Nanobody Design Against an Endodeoxyribonuclease Resolvase

An arginine stands out on the helical face of the target, an endodeoxyribonuclease resolvase, placing a positive charge beside a stretch of isoleucine, threonine and leucine. The binder is a nanobody (VHH). All structures and binding effects described here are computed, not measured.

Target sequence: MNRLVIAGTIPSVNHMYRNVYVKGRAIKVYSAKARKWFDEAVIQATEWRLQNKWQTSKDKVIVKIWFYYPNAIKRDTHNGLKILLDALEDARIYENDKTALPHVMDYVIDRRRPRVEIELERYE

Starting nanobody: EVKLVESGGGLVQPGGSLRLSCAASGSILRFRIVGWYRQTPGKQRDLVADILRTGLSGYGDSVKGRFTISRDNTKNTVYLQMNSLKPEDTAVYYCYGATLLRRKYWGQGTQVTVSS

The predicted pose of the binder on its target:
Amino acid sequence: MNRLVIAGTIPSVNHMYRNVYVKGRAIKVYSAKARKWFDEAVIQATEWRLQNKWQTSKDKVIVKIWFYYPNAIKRDTHNGLKILLDALEDARIYENDKTALPHVMDYVIDRRRPRVEIELERYE
Amino acid sequence: EVKLVESGGGLVQPGGSLRLSCAASGSILRFRIVGWYRQTPGKQRDLVADILRTGLSGYGDSVKGRFTISRDNTKNTVYLQMNSLKPEDTAVYYCYGATLLRRKYWGQGTQVTVSS
């Protein structure tokens, strides 16, 4: 099974969310940058699911993750996990990210093609 | 601007068939992915079926083998043929599409009720 490749770089935590007010309550929503990344990620993951005939999982899925960053600026690799796992849920890799078991395997600098590469394994 | 309009929902007995249609007001070729989700009250929308522009399709586990998604690019329409319907297929069915410009469009939904 081919790796799932999501082009681009997950936004930093500082650029992940913005506040909007609905009926007097502040609700955090994705920033414009995060929403763009998220929408592209959902489409790319959905295409991968169909191309690889991946059946949506109701059970645990091991999510092995490699980050390819565009520069040598040090980043905490865990800061992008939630938005990534949410995108995989919306792409119907699994029904709910509560059963996703993320494993950050490595990070690499790749100035020409920043991306996230993912290997998916069913847990038994 | 593109709109998606569902039709073909209704009441049917268990074991029966329905064919849902989703007509795009513009060219369906603008969509990289088109498909169907369904929702029961109090639950999240579940994937039923989706299809790429290439014709490659996928199905939710509970409908595989019973439902068939297809597209007719000349009519700008996506179809969901639903056979061997069960009471658990009762839901509001939504057409959706994701375009080349990464915009998502949803229809307003059509009710399917499977009951004796």
């Amino acid at each position: 099974m081919n790796r799932l490749v999501i082009a681009g770089t997950i936004p930093s935590v500082n650029h992940m969310y913005r506040n909007v007010y609905v009926k007097g309550r502040a609700i955090k929503v994705y920033s414009a940058k995060a929403r763009k990344w998220f929408d592209e990620a959902v489409i790319q993951a959905t295409e991968w699911r169909l191309q690889n005939k991946w059946q949506t999982s109701k059970d645990k899925v091991i999510v092995k993750i490699w980050f390819y960053y565009p520069n040598a600026i040090k980043r905490d690799t865990h800061n992008g996990l939630k938005i990534l796992l949410d995108a995989l849920e919306d792409a119907r890799i699994y029904e709910n990210d509560k059963t996703a078991l993320p494993h950050v395997m490595d990070y690499v600098i790749d100035r020409r093609r920043p991306r996230v590469e993912i290997e998916l394994e069913r847990y038994e | 601007e593109v709109k998606l309009v569902e039709s073909g929902g209704g009441l049917v007995q268990p074991g029966g068939s329905l064919r849902l249609s989703c007509a795009a007001s513009g060219s369906i070729l603008r969509f990289r992915i088109v498909g169907w989700y369904r929702q029961t009250p109090g639950k999240q929308r579940d994937l039923v079926a989706d299809i790429l522009r290439t014709g490659l399709s996928g199905y939710g586990d509970s409908v595989k083998g019973r439902f068939t998604i297809s597209r007719d690019n000349t009519k700008n329409t996506v179809y969901l043929q639903m056979n061997s319907l069960k009471p658990e297929d009762t839901a509001v069915y939504y057409c959706y599409g994701a375009t080349l410009l990464r915009r998502k469009y949803w229809g307003q939904g059509t009710q399917v009720t499977v009951s004796s």

Numbering runs sequentially along each chain, not by an antibody scheme. The target's arginine, Arg49, starts in a salt bridge with binder Asp50. Binder Ile33 rests against target Ile43 and Thr46, and binder Leu52 against target Glu47 and Leu50. Each design changes the current lead, the best nanobody so far.

1. When Leu101Ser is introduced into the starting nanobody, predicted binding is weakened. Neither leucine nor serine at this CDR3 position keeps a steady contact with the target, so the contacts do not explain the loss.

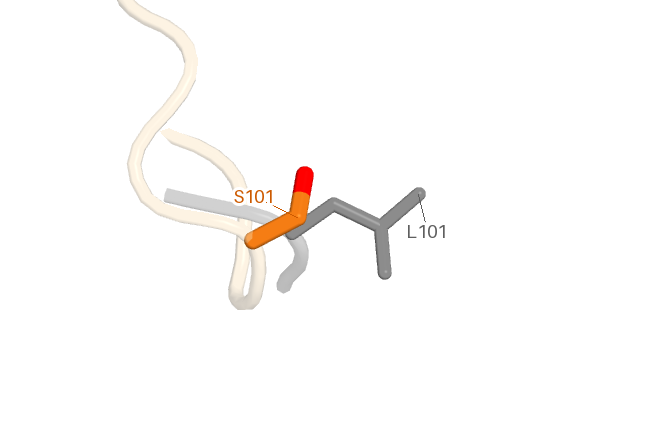
Leu101Ser, with the old binder laid onto the new pose, shows the old side chain in gray and the new in orange, with no target residue (blue in close-ups) near enough to draw. Here and below, any dashes link polar atoms that lie close in one sampled model; the text follows the consensus of the predictions, so the two can differ.

2. If Arg102Tyr goes ahead, the current lead is expected to be outperformed. In CDR3, arginine only grazes target Asp39, whereas tyrosine lies against both Asp39 and Ile43. In this setting the ring probably covers more of the helix. The change is kept.

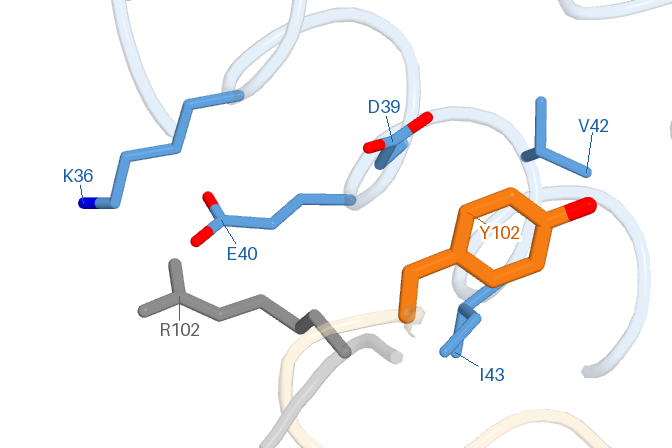
Arg102Tyr is shown with target Lys36, Asp39, Glu40, Val42 and Ile43.

3. In terms of predicted binding, Leu52Phe is a large step backward. The CDR2 leucine fits against target Glu47 and Leu50, but with phenylalanine the nanobody cannot be placed reliably. A rigid ring may be too bulky here.

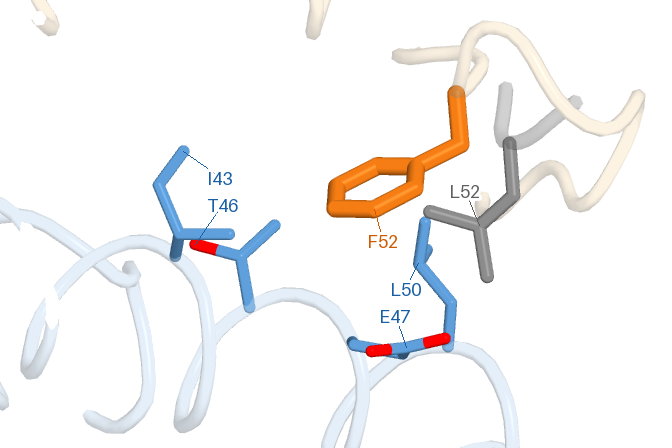
Leu52Phe is shown with target Ile43, Thr46, Glu47 and Leu50.

4. When Ala98Tyr enters the current lead, modelled binding improves. In CDR3, alanine touches only target Ile43, while tyrosine also reaches Val42, plausibly burying more hydrophobic surface. Binder framework residue Tyr37 also gains contact with target Arg92. This design becomes the lead.

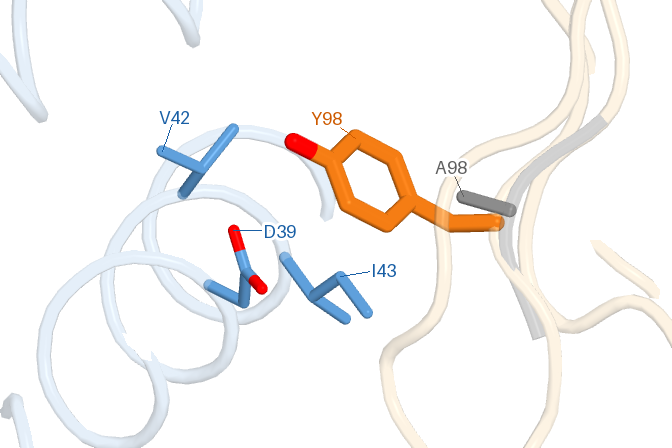
Ala98Tyr is shown with target Asp39, Val42 and Ile43.

5. If Gly58His goes ahead, the current lead is predicted to remain much the better binder. The CDR2 glycine just brushes target Leu50. Histidine presses against target Leu50 and Gln55 and hydrogen-bonds to Arg49, Gln55 and the Trp54 backbone. These added contacts do not explain the loss, though crowding near Arg49 might.

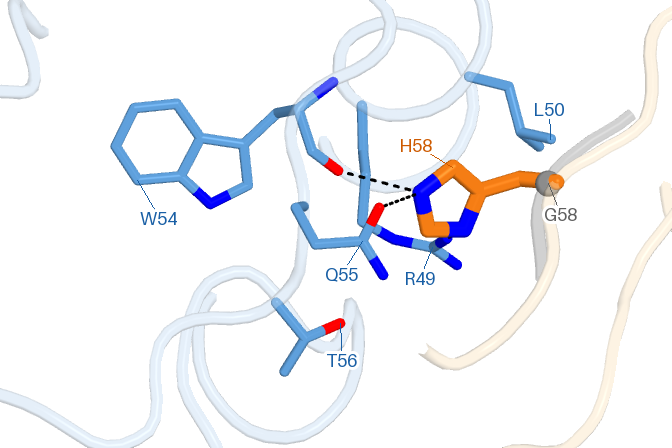
Gly58His is shown with target Arg49, Leu50, Trp54, Gln55 and Thr56.

6. For predicted binding, the reversal Tyr102Arg is an improvement over the current lead. Tyrosine by now lies against target Glu40 and Ile43. Arginine keeps both contacts and adds a salt bridge to Glu40, despite the like charge of target Lys36 nearby. Binder Arg32 also pairs with Glu40, and binder Tyr98 hydrogen-bonds to target Asp39. Tyr98 seems to have altered what suits position 102, and arginine is carried forward.

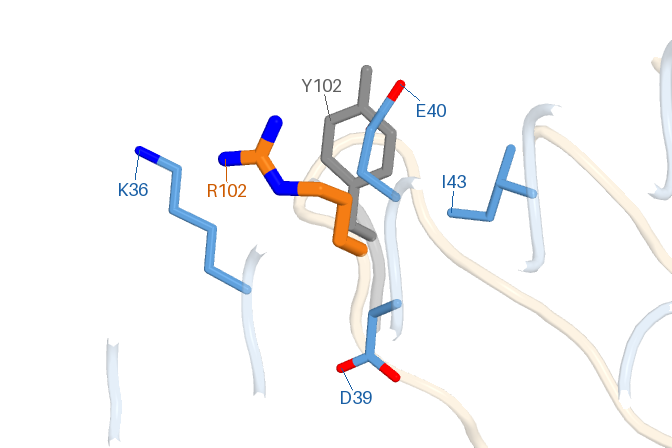
Tyr102Arg is shown with target Lys36, Asp39, Glu40 and Ile43.

7. When Ile33Asn is introduced, computed binding is greatly weakened. The CDR1 isoleucine covers target Ile43 and Thr46, and asparagine yields no trustworthy pose. A polar amide is probably a poor partner for this largely nonpolar patch.

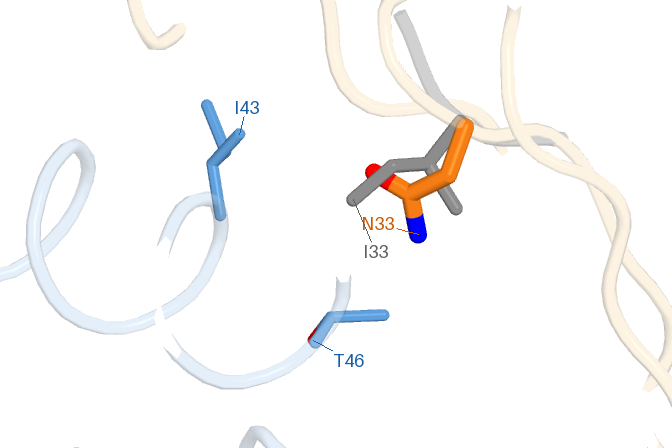
Ile33Asn, laid onto the earlier pose, is shown with target Ile43 and Thr46.

8. If Arg32Tyr goes ahead, the current lead is expected to stay the better binder. Tyrosine preserves this CDR1 position's contact with target Ile43 but gives up salt bridges to Glu40 and Glu47. The pose shifts, and hydrogen bonding to target Gln55 is rearranged. The lost charge pairs apparently go uncompensated in this design.

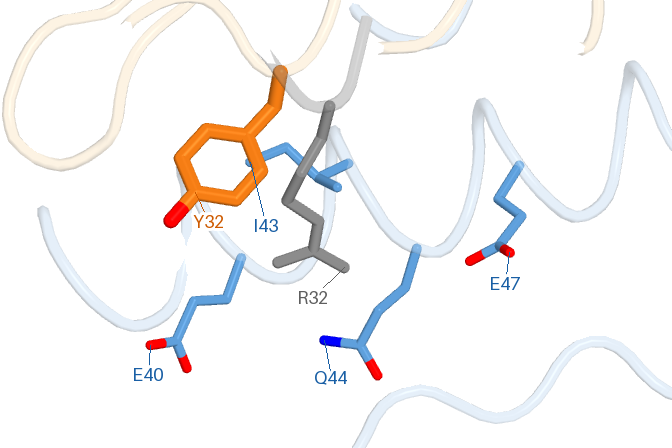
Arg32Tyr is shown with target Glu40, Ile43, Gln44 and Glu47.

9. In terms of modelled binding, Tyr98Pro is a step backward. Tyrosine hydrogen-bonds to target Asp39 and lies across Asp39, Val42 and Ile43, while proline makes no lasting contact. The nanobody shifts, and its Arg102 loses the bridge to target Glu40. Both lost coverage and proline's constrained backbone may contribute.

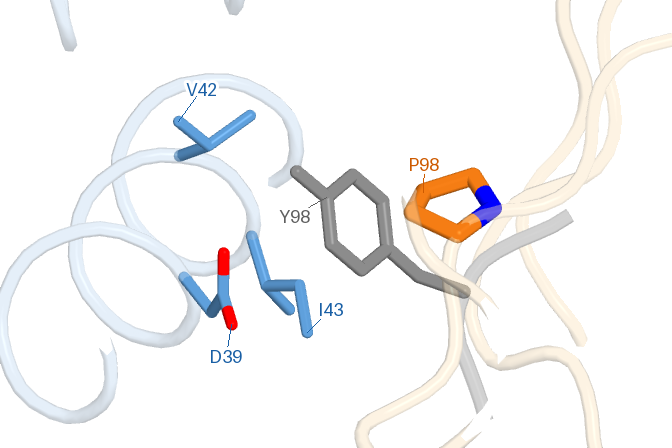
Tyr98Pro is shown with target Asp39, Val42 and Ile43.

10. When Arg32Gly enters the current lead, predicted binding weakens. Glycine forfeits the salt bridges to target Glu40 and Glu47 and scarcely reaches Ile43, which binder Arg102 also stops touching. Removing the side chain likely costs both charge pairing and packing.

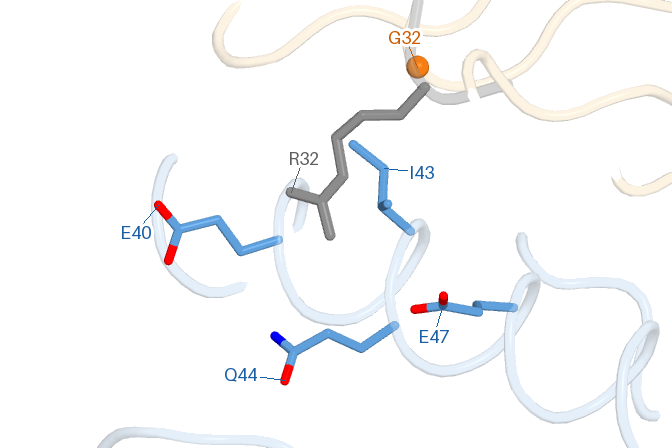
Arg32Gly is shown with target Glu40, Ile43, Gln44 and Glu47.

11. If Arg32Tyr + Leu52Met + Ser57Ala + Leu101Ser go ahead, the current lead is predicted to be outperformed. In a shifted pose, binder Tyr32 gives up arginine's salt bridges, lies against target Val42 and Ile43, and hydrogen-bonds to the Asp90 backbone. The binder's flexible Met52 adds target Thr46 to leucine's contacts. Binder Ala57, like the serine before it, only skims target Leu50, and binder Ser101 now grazes target Arg35. Binder Tyr37 trades packing against target Arg92 for hydrogen bonds to Arg92 and Glu95, while binder Ile33 and Leu47 leave target Ile43 and Arg92, respectively. Two of these changes lose on their own, so the benefit seems to depend on the combination. All four are kept.

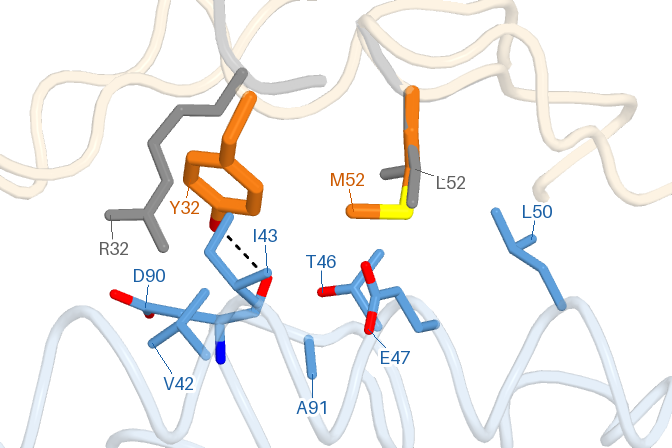
Arg32Tyr + Leu52Met, with the old binder laid onto the new pose, are shown with target Val42, Ile43, Thr46, Glu47, Leu50 and Asp90.

12. For predicted binding, Leu100Tyr is a step back from the new lead. The CDR3 leucine meets target Asp39 and Ile43, but tyrosine retains only Ile43. Binder Arg102 also switches its salt bridge from target Asp86 to Asp39, suggesting that the larger ring rearranges the loop.

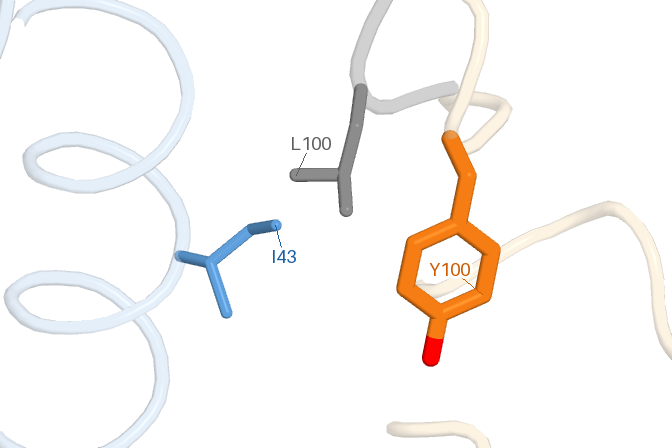
Leu100Tyr, with the old binder laid onto the new pose, is shown with target Ile43.

13. When Gly58Asp is introduced, modelled binding falls sharply. Glycine makes only glancing contact with target Leu50, yet aspartate leaves no dependable pose. Since histidine also fares badly, this position may lack room for a side chain or need glycine's backbone freedom.

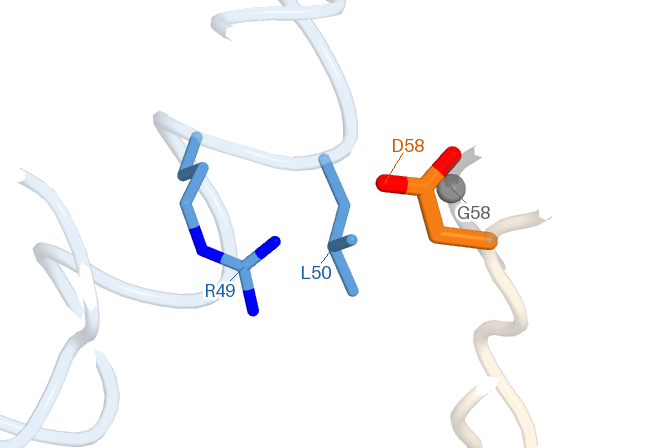
Gly58Asp is shown with target Arg49 and Leu50.

14. If Arg102Asp goes ahead, the current lead is expected to remain the better binder. Arginine lies against target Phe38 and forms salt bridges with Asp86 and Asp90. Aspartate keeps the Phe38 contact but loses both bridges and sits near Asp90, which probably repels it. Binder Tyr37 also loses its hold on target Glu95.

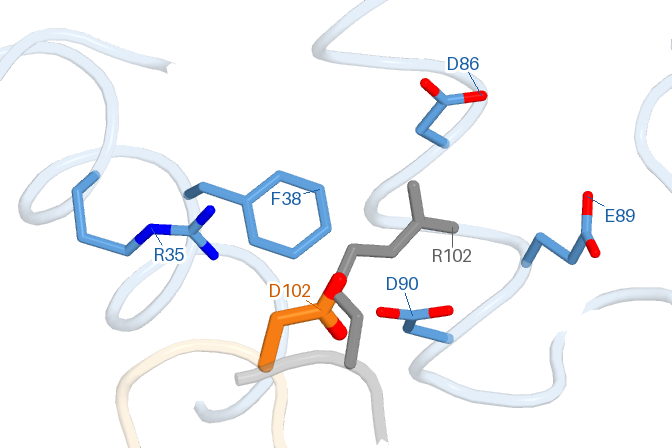
Arg102Asp is shown with target Arg35, Phe38, Asp86, Glu89 and Asp90.

15. In terms of computed binding, Asp50Asn is a major setback. The CDR2 aspartate pairs with target Arg49, and with asparagine the nanobody's placement becomes uncertain. The two side chains are nearly the same size, which points to the lost charge as the cause.

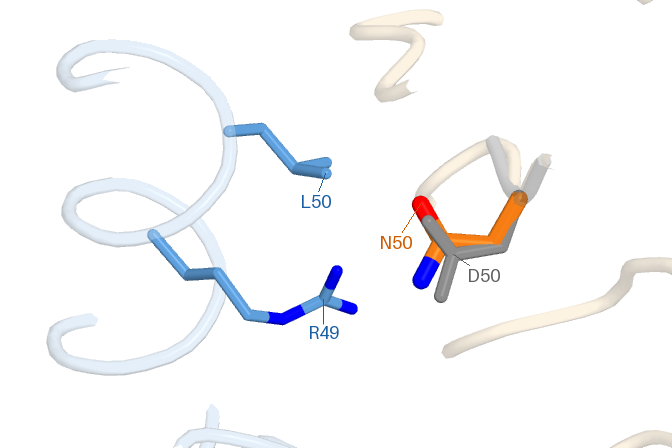
Asp50Asn, laid onto the earlier pose, is shown with target Arg49 and Leu50.

16. When Ile33Trp + Asp50Trp + Leu100His + Ser101Ala enter the current lead, predicted binding is greatly weakened. In the lead, these positions meet target Thr46, Arg49, the Asp39 and Ile43 patch and, faintly, Arg35. No credible pose survives. Losing the Arg49 salt bridge could be enough, but the effects cannot be separated.

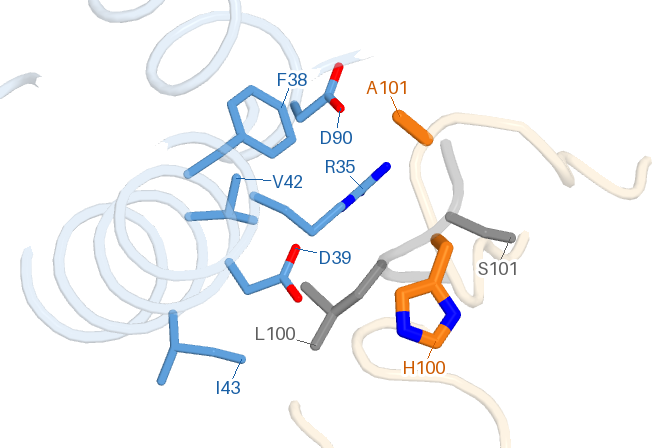
Leu100His + Ser101Ala, laid onto the earlier pose, are shown with target Arg35, Phe38, Asp39 and Ile43.

17. If Asp50Trp + Tyr59Asn + Leu100Ile + Arg102Tyr go ahead, the current lead is predicted to stay far ahead. Binder Tyr59 makes a backbone hydrogen bond to target Gln55, and binder Leu100 covers target Asp39 and Ile43, but the variant has no reliable pose to compare. Removing the charged partners of target Arg49, Asp86 and Asp90 is a plausible cause, though no change is isolated.

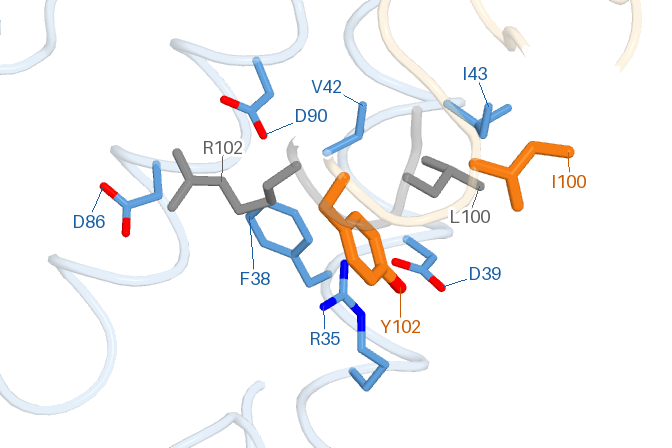
Leu100Ile + Arg102Tyr, laid onto the earlier pose, are shown with target Phe38, Asp39, Ile43, Asp86 and Asp90.

18. For predicted binding, Lys104Phe is neither a clear gain nor a clear loss. This CDR3 position exchanges a salt bridge with target Asp90 for packing against it. New hydrogen bonds, from binder Tyr98 to target Asp90 and binder Ser101 to target Asp39, may compensate. The lead keeps lysine.

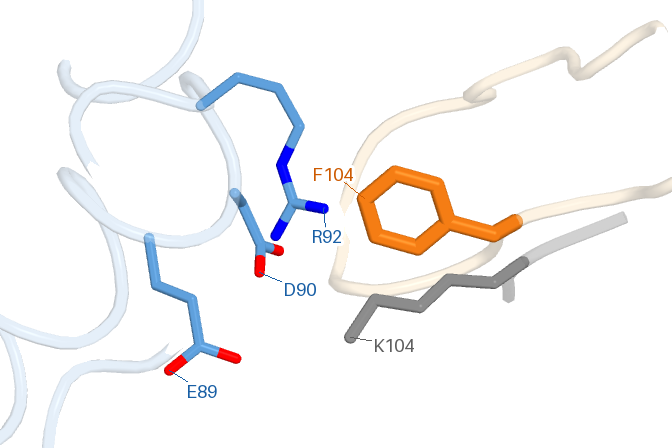
Lys104Phe is shown with target Glu89, Asp90 and Arg92.

The best overall is design 11, which differs from the start by Arg32Tyr + Leu52Met + Ser57Ala + Ala98Tyr + Leu101Ser. It is predicted to bind far better than the starting nanobody, with a confidently modelled interface.

Final sequence: EVKLVESGGGLVQPGGSLRLSCAASGSILRFYIVGWYRQTPGKQRDLVADIMRTGLAGYGDSVKGRFTISRDNTKNTVYLQMNSLKPEDTAVYYCYGYTLSRRKYWGQGTQVTVSS

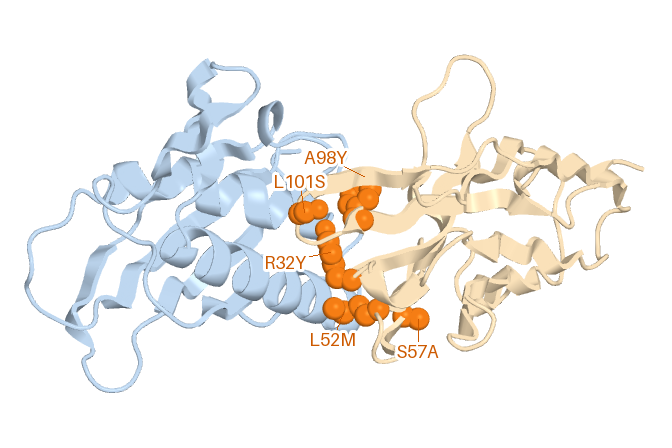
The final complex shows the target in pale blue and the binder in pale orange, with side chains that differ from the start as orange spheres.

The predictions favor a negative charge at binder position 50, facing target Arg49, with nonpolar, nonaromatic side chains nearby: binder Ile33 against target Thr46, and methionine or leucine at binder position 52 against target Glu47 and Leu50. Binder Tyr32 and Leu100 cover target Ile43, although Tyr32 is favored only alongside its companion changes. In CDR3, the predictions prefer tyrosine at 98, which ends up against target Arg92, and arginine at 102, facing target Asp86 and Asp90. The framework adds polar contacts, with binder Tyr37 reaching target Arg92 and Glu95, binder Asp46 pairing with target Lys58, and binder Asp61 meeting target Gln55.

On the binder, the predictions argue against neutralizing Asp50, replacing Gly58, making position 33 polar, placing bulky rings at 52 or 100, or putting proline at 98 or an acid at 102. Several preferences depend on the surrounding residues, so a change is worth judging again whenever the pose moves.